Interviewer: The target is a bacterial antibiotic biosynthesis monooxygenase: MAVRVFIEREIDPGNEIKLHNLLLKLRAKAIQARGYISGQTLRSVDDPNRFLVISTWNSLEEWRNWENDPDRKAIQEEIDKLLRVPSRVSVYVYE

The starting binder is a nanobody: EVQLVESGGGLVQPGGSLRLSCAASGFTFSKRAMSWVRQAPGKGLEWIGRISTSGNTYYNPSLKSLVTISRDNSKNTLYLQMNSLRAEDTATYYCARGGSMYFGGVDLNAPGTYWGQGTTVTVSS

The two are predicted to dock like this:
């Protein structure tokens, strides 16, 4: 069944433009992946260095395939350079 | 290939101090944020802290008074200084590049994660 994936990221100050550009690259690849439905990027009103990406995938298997995709992994490694903590990933099914 | 080799573990008495090292090779160390994680026997992985490429440090709030992370980019080495050690600090300590936090803690098998073999610290009287 479809899943919603929440990814929280906290960046070192000053990396906003770099993160934005990398998230655009990531989204451009993700929209081509099997099972991708939608995605949005949100920024915390309370902490300008905290971001939330919410995506919807047709199945858990297709999310896992994308998560392990070599292009995704390469972009995520560049994102990791900008983070003060590792990305926080949560995956939910619809009830 | 990316290699991370932890060292400096051993037996230490309660109240003691220990400095762990992580030798990095196969990548540009100065351009990567680095983390320390640990696993106590029979427990899950616990994130200790992270040092950014600019040298900023971020710690697990429960450990911040006990640990200090530093790096020497000229030696491609990451350090973990631990003080006032307790029996509950007995664990295998790993350095890591990358990683993700999932429900239930850190997953060193997450995509894009590199980690070493670990070094074991035993705190006992």
């Amino acid at each position: 069944m479809a899943v919603r994936v929440f990814i929280e990221r906290e960046i070192d100050p000053g990396n906003e433009i770099k993160l934005h550009n990398l998230l655009l690259k990531l989204r451009a690849k993700a929209i081509q992946a099997r099972g991708y439905i939608s995605g949005q990027t949100l920024r915390s009103v309370d902490d300008p260095n905290r971001f939330l990406v919410i995506s919807t995938w047709n199945s858990l298997e297709e999310w896992r395939n994308w998560e392990n995709d070599p292009d995704r992994k390469a972009i995520q490694e560049e994102i990791d350079k900008l983070l003060r903590v590792p990305s926080r990933v949560s995956v939910y099914v619809y009830e | 290939e990316v290699q991370l080799v932890e060292s400096g573990g051993g037996l230490v008495q309660p109240g003691g101090s220990l400095r762990l090292s992580c030798a990095a090779s196969g990548f540009t160390f100065s351009k990567r944020a680095m983390s320390w994680v640990r696993q106590a026997p029979g427990k899950g992985l616990e994130w200790i802290g992270r040092i950014s490429t600019s040298g900023n440090t971020y710690y697990n709030p429960s450990l911040k008074s006990l640990v200090t992370i530093s790096r020497d980019n000229s030696k491609n080495t990451l350090y973990l200084q631990m003080n006032s050690l307790r029996a509950e600090d007995t664990a295998t300590y790993y350095c890591a590049r990358g990683g993700s936090m999932y429900f239930g803690g850190v997953d060193l098998n997450a995509p894009g994660t590199y980690w070493g073999q670990g070094t074991t610290v035993t705190v006992s009287s």

Which site are we looking at?

Designer: On the target, it spans helical residues from Glu67 to Lys81, a loop and strand from Leu83 to Val89, and a loop carrying Asp12. All structures and outcomes here are model predictions, and experiments might disagree. Numbering is sequential along each chain, with no antibody scheme.

Interviewer: Could S52A, in CDR2, give the binder a tighter predicted hold?

Designer: Yes, the modelled hold is tighter, and this variant becomes the running best. The start has no reliable placement on the target, whereas Ala52 now rests against the target's Asp12. A small nonpolar group may fit better there, though there are no earlier contacts to compare.

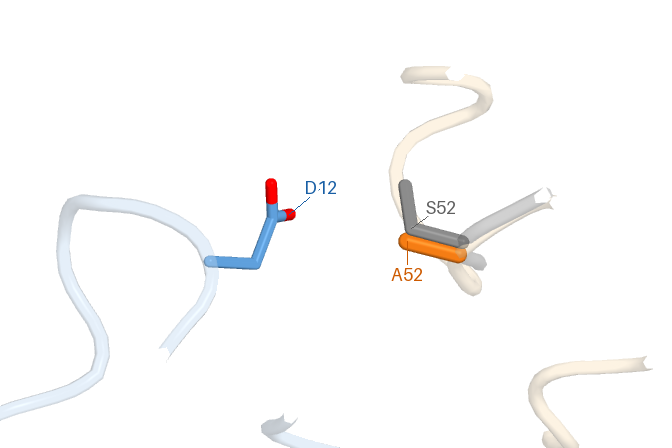
S52A beside target Asp12, with the old side chain gray, the new one orange and target residues blue. Each close-up shows one of several predicted models, with close polar atoms joined by dashes; the text goes by what most predictions agree on, which may be fewer bonds.

Interviewer: Is M101N, in CDR3, predicted to gain affinity?

Designer: No, computed affinity falls sharply. Met101 lies against the target's Pro86 and Arg88 and makes backbone-to-backbone hydrogen bonds with its Ser87 and Val89. With asparagine, no dependable complex emerges, perhaps because that backbone pairing needs methionine's packing.

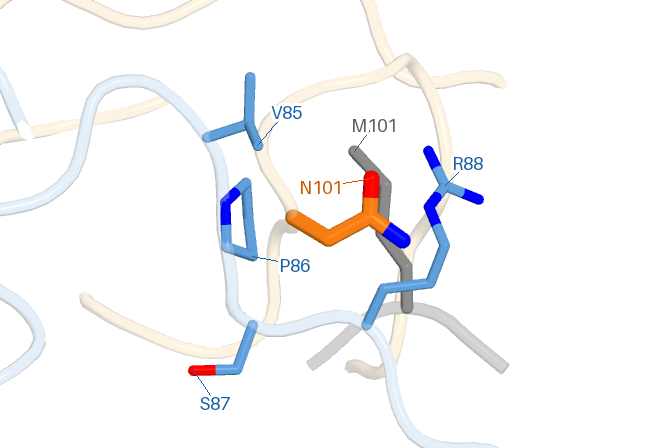
M101N overlaid on the earlier pose, with target Val85 through Arg88.

Interviewer: Is predicted binding lower or higher after Y114F, in CDR3?

Designer: Far lower in the model. Tyr114 touches the target's Glu77 and hydrogen bonds to it. Phenylalanine lacks the hydroxyl, and the binder's placement becomes uncertain, suggesting that this group matters in this design.

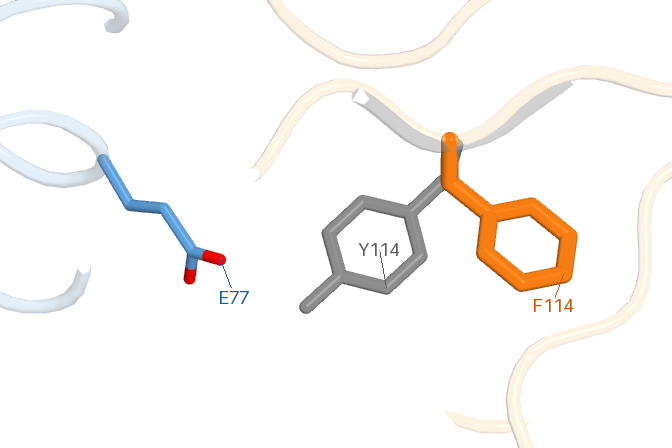
Y114F overlaid on the earlier pose, with target Glu77.

Interviewer: Could R32Y, in CDR1, tighten the modelled hold?

Designer: Yes, a tighter hold is predicted, so Tyr32 joins the running best. Arg32 forms salt bridges with the target's Glu77 and Glu78, but sits near its positively charged Lys81. Tyrosine lies against Glu77 and Lys81 and hydrogen bonds to Glu77, plausibly relieving repulsion. Meanwhile, binder Tyr102 loses its bond to target Glu67 and its packing against Val89. Binder Tyr114 also loses its bond to Glu77, so that bond is not always needed.

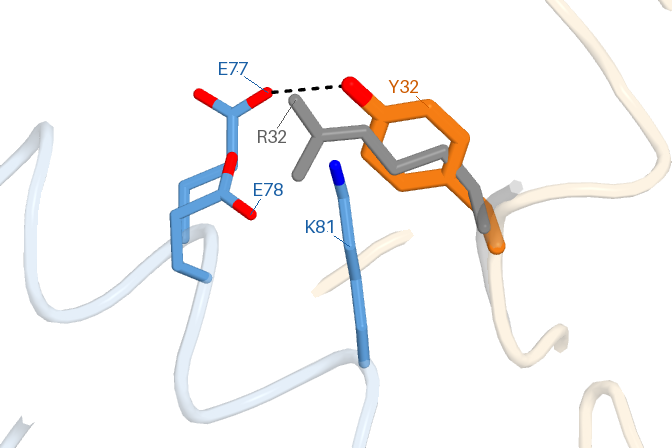
R32Y with target Glu77, Glu78 and Lys81.

Interviewer: Is Y102R, in CDR3, a gain-of-affinity substitution in the model?

Designer: No, it greatly reduces predicted affinity. Tyr102 only grazes the target's Val89 at this point, yet the arginine variant has no convincing docked position. So light a contact doesn't explain the loss.

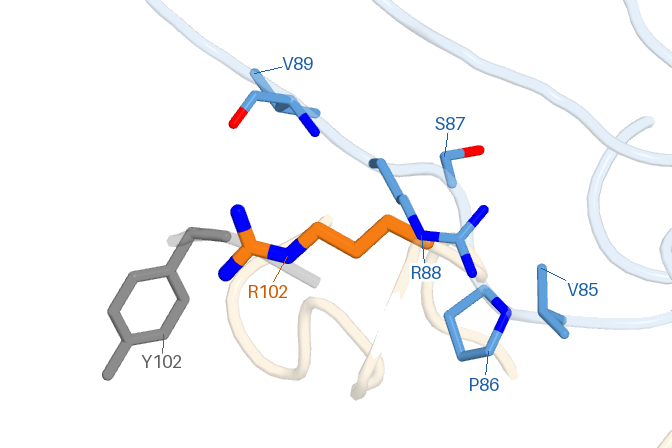
Y102R overlaid on the earlier pose, with target Val85 through Val89.

Interviewer: Is computed binding lower or higher with K31D in CDR1 and S54D in CDR2 together?

Designer: Much lower, by prediction, with no trustworthy arrangement of the complex. Lys31 just brushes the target's Lys81, while Ser54 hydrogen bonds to the target's Asp12. An aspartate facing Asp12 could be repelled, but this pair cannot assign blame to either substitution.

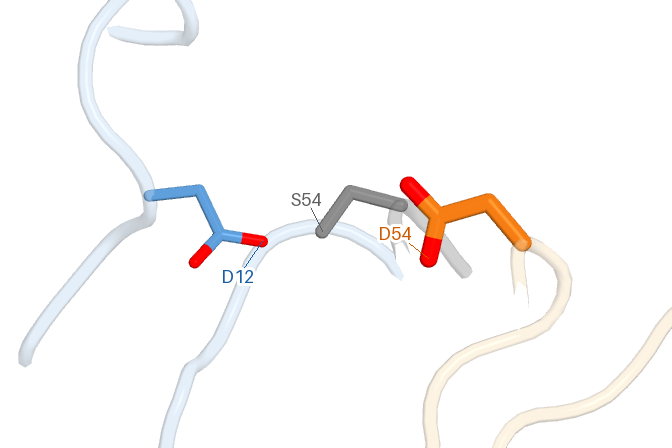
S54D with target Asp12.

Interviewer: Could M101W strengthen the predicted hold?

Designer: No, the modelled hold is far looser, and the binder has no clear placement. Tryptophan is hydrophobic too, but its rigid rings may not fit where flexible methionine meets the target's Pro86 and Arg88.

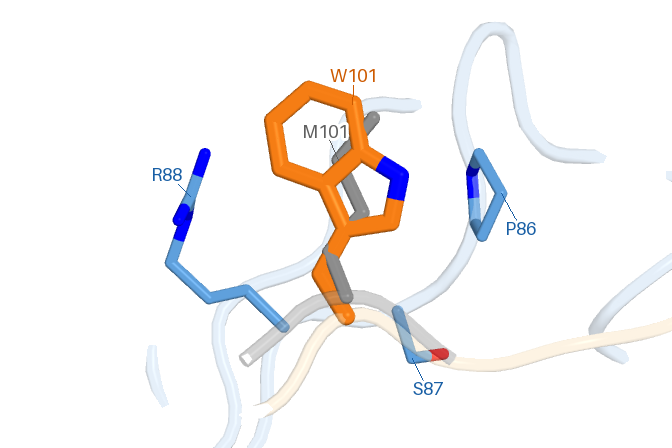
M101W with target Pro86, Ser87 and Arg88.

Interviewer: Is P111Q, in CDR3, expected to improve affinity?

Designer: No, it reduces predicted affinity. Pro111 nestles against the target's Glu67, Asn68 and Lys73. Glutamine keeps only Lys73, and binder Tyr32 loses its hydrogen bond to target Glu77. Proline's compact ring may both fit this helical surface and brace the loop.

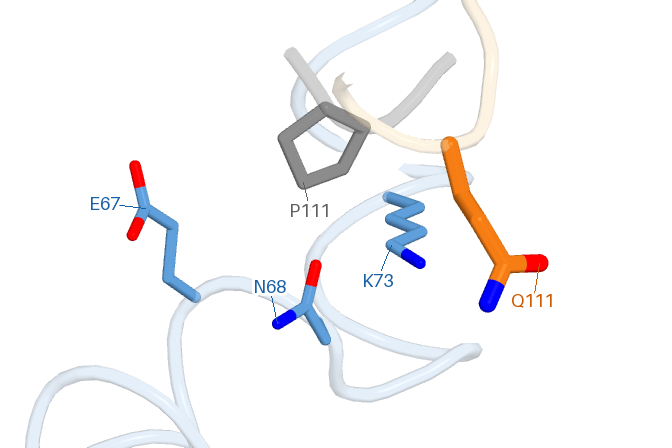
P111Q with target Glu67, Asn68 and Lys73.

Interviewer: Is modelled binding lower or higher after Y32F?

Designer: Neither; the prediction is essentially the same, and the running best keeps tyrosine. Phenylalanine gives up the hydrogen bond but still lies against the target's Glu77 and Lys81, so the hydroxyl appears dispensable.

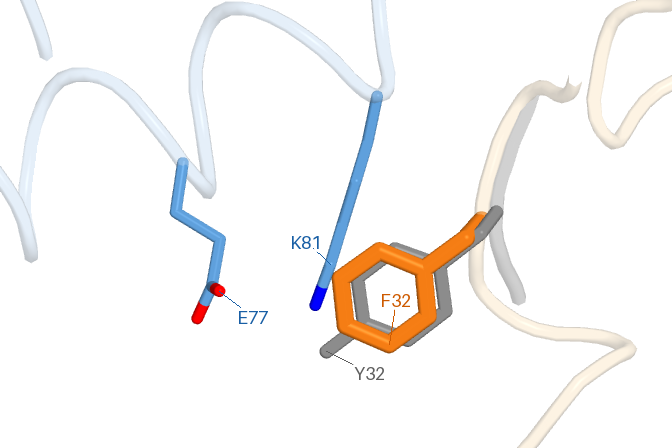
Y32F with target Glu77 and Lys81.

Interviewer: Could M101D give a tighter hold in the model?

Designer: No, a much looser one is predicted, without a reliable complex. Although the target's Arg88 is positive, a short acid apparently cannot replace methionine's packing against it and Pro86.

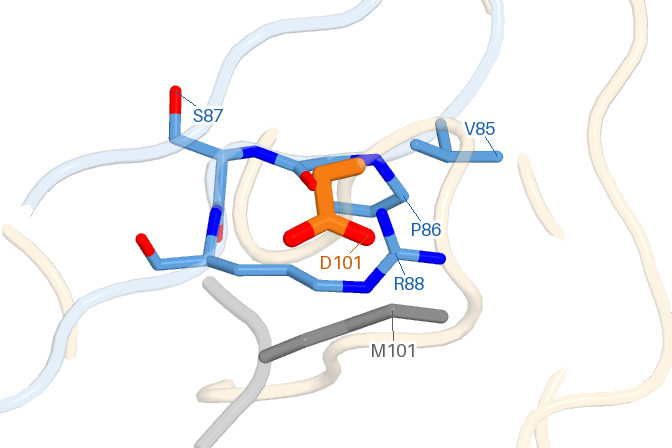
M101D overlaid on the earlier pose, with target Val85 through Arg88.

Interviewer: Does N56T, in CDR2, bring a predicted gain in affinity?

Designer: No, computed affinity drops steeply, and the docking becomes uncertain. Asn56 hydrogen bonds to the target's Asp12. Threonine is also polar, but being shorter and branched, it may not reach.

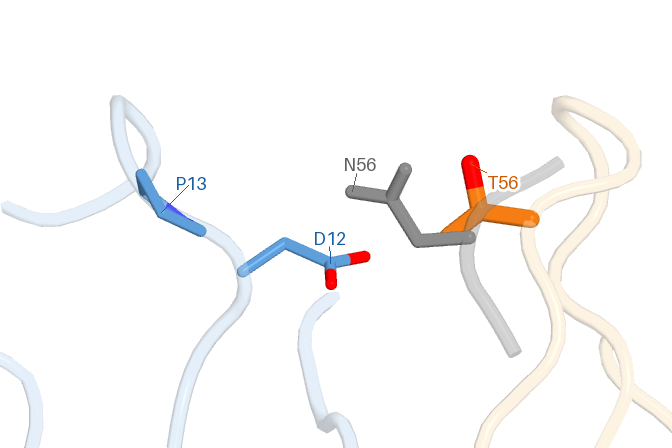
N56T with target Asp12 and Pro13.

Interviewer: Is expected binding lower or higher after R97Y, in CDR3?

Designer: It is predicted to be far lower. Arg97 forms a salt bridge with the target's Glu77, and the tyrosine variant cannot be placed with confidence. Losing that charge pairing is a likely cause.

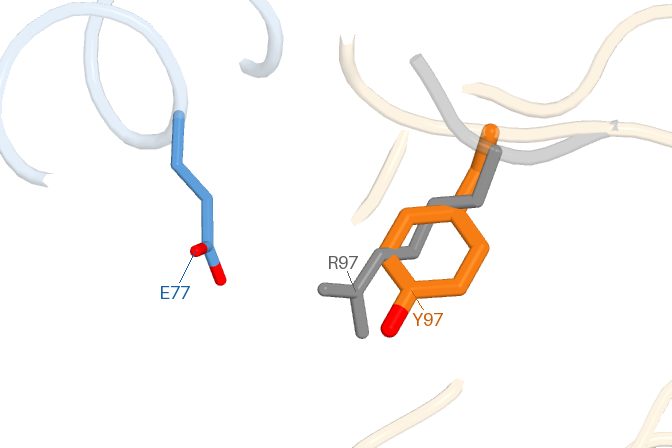
R97Y overlaid on the earlier pose, with target Glu77.

Interviewer: Could S100T, in CDR3, tighten the computed hold?

Designer: Yes, the predicted hold is tighter, making this the running best. Ser100 only skims the target's Pro86, Ser87 and Val89, whereas threonine sits snugly against Val89. Binder Tyr102 also regains its hydrogen bond to target Glu67 and its packing against Val89. The extra methyl group may help settle the loop along the strand.

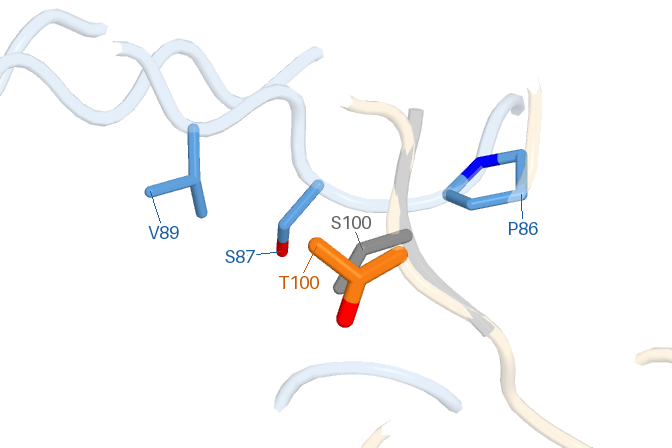
S100T with target Pro86, Ser87 and Val89.

Interviewer: Is R50A, in CDR2, modelled as a gain-of-affinity substitution?

Designer: No, predicted affinity is greatly reduced. Arg50 forms a salt bridge with target Asp80, hydrogen bonds to the backbone of Asp80 and Leu83, and lies along the target's Arg84, Val85 and Pro86. Alanine leaves no credible complex, presumably because it lacks both the charge and the reach.

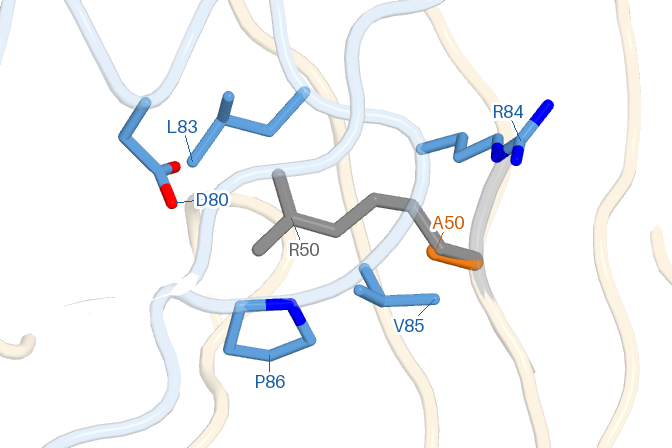
R50A overlaid on the earlier pose, with target Asp80 and Leu83 through Pro86.

Interviewer: Is predicted binding lower or higher after G99L, in CDR3?

Designer: Neither; it is modelled as about the same, so glycine stays. Gly99 has only glancing contact with the target's Asp80, Pro86 and Ser87, while leucine presses against Pro86. Binder Arg50 trades its packing on Pro86 for target Leu83, and binder Ala52 loses contact with target Asp12. The gains and losses may cancel.

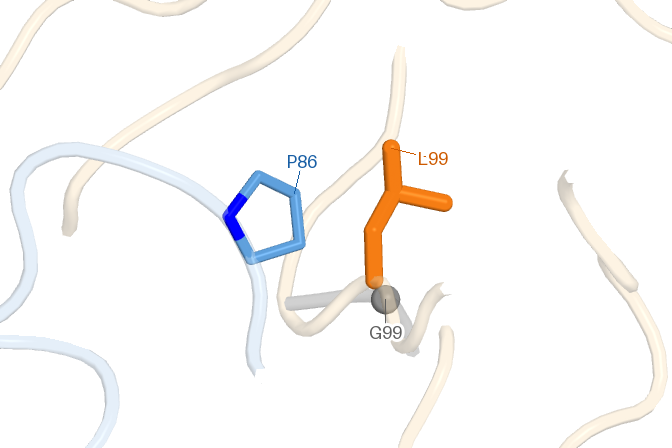
G99L with target Pro86.

Interviewer: Could K31D and Y102R together give a tighter predicted hold?

Designer: Yes, far tighter in the model, and both are carried forward. Asp31, like the lysine, scarcely meets the target's Lys81, though its charge is now complementary. Arg102 replaces tyrosine's hydrogen bond to target Glu67, and its packing against Val89, with a salt bridge to Glu67.

Both substitutions appear in earlier variants that fare badly. Here, however, K31D comes without S54D, and Y102R is accompanied by the binder's Thr100 and Asp31. Thr100 may position the loop for the salt bridge, but no variant isolates that effect or either substitution's share.

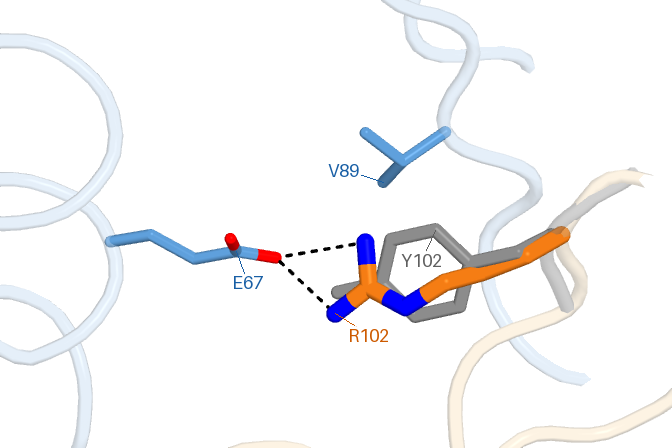
Y102R with target Glu67 and Val89.

Interviewer: Which design is best overall?

Designer: The one combining K31D, R32Y, S52A, S100T and Y102R: EVQLVESGGGLVQPGGSLRLSCAASGFTFSDYAMSWVRQAPGKGLEWIGRIATSGNTYYNPSLKSLVTISRDNSKNTLYLQMNSLRAEDTATYYCARGGTMRFGGVDLNAPGTYWGQGTTVTVSS

Its predicted binding is far better than the start's, and its interface is confidently modelled.

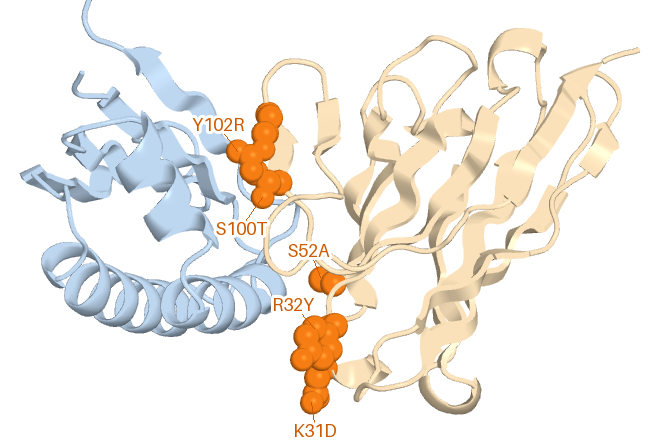
The final complex, with the target pale blue, the binder pale orange and side chains that differ from the start as orange spheres.

Interviewer: What does this target want from a binder?

Designer: The predictions favor arginines facing its helical acids: binder Arg50 at Asp80, Arg97 at Glu77 and, in the company of Thr100 and Asp31, Arg102 at Glu67. Around target Asp12 they favor neutral hydrogen bonding from the binder's Ser54, Asn56 and Tyr58, with small Ala52 alongside.

They also favor fitted packing. Binder Met101, Thr100 and framework Trp47 cover the target's Val85 to Val89 stretch, an aromatic ring at binder position 32 meets target Glu77 and Lys81, and binder Pro111 meets target Asn68 and Lys73. Trp47 and Tyr58 are never varied, so their roles rest on contacts alone.

The predictions argue against replacing the binder's Met101, Asn56 or Pro111, removing the charge of its Arg50 or Arg97, or putting arginine at position 32 beside target Lys81. They also favor keeping binder Tyr114, although the final contacts don't show why.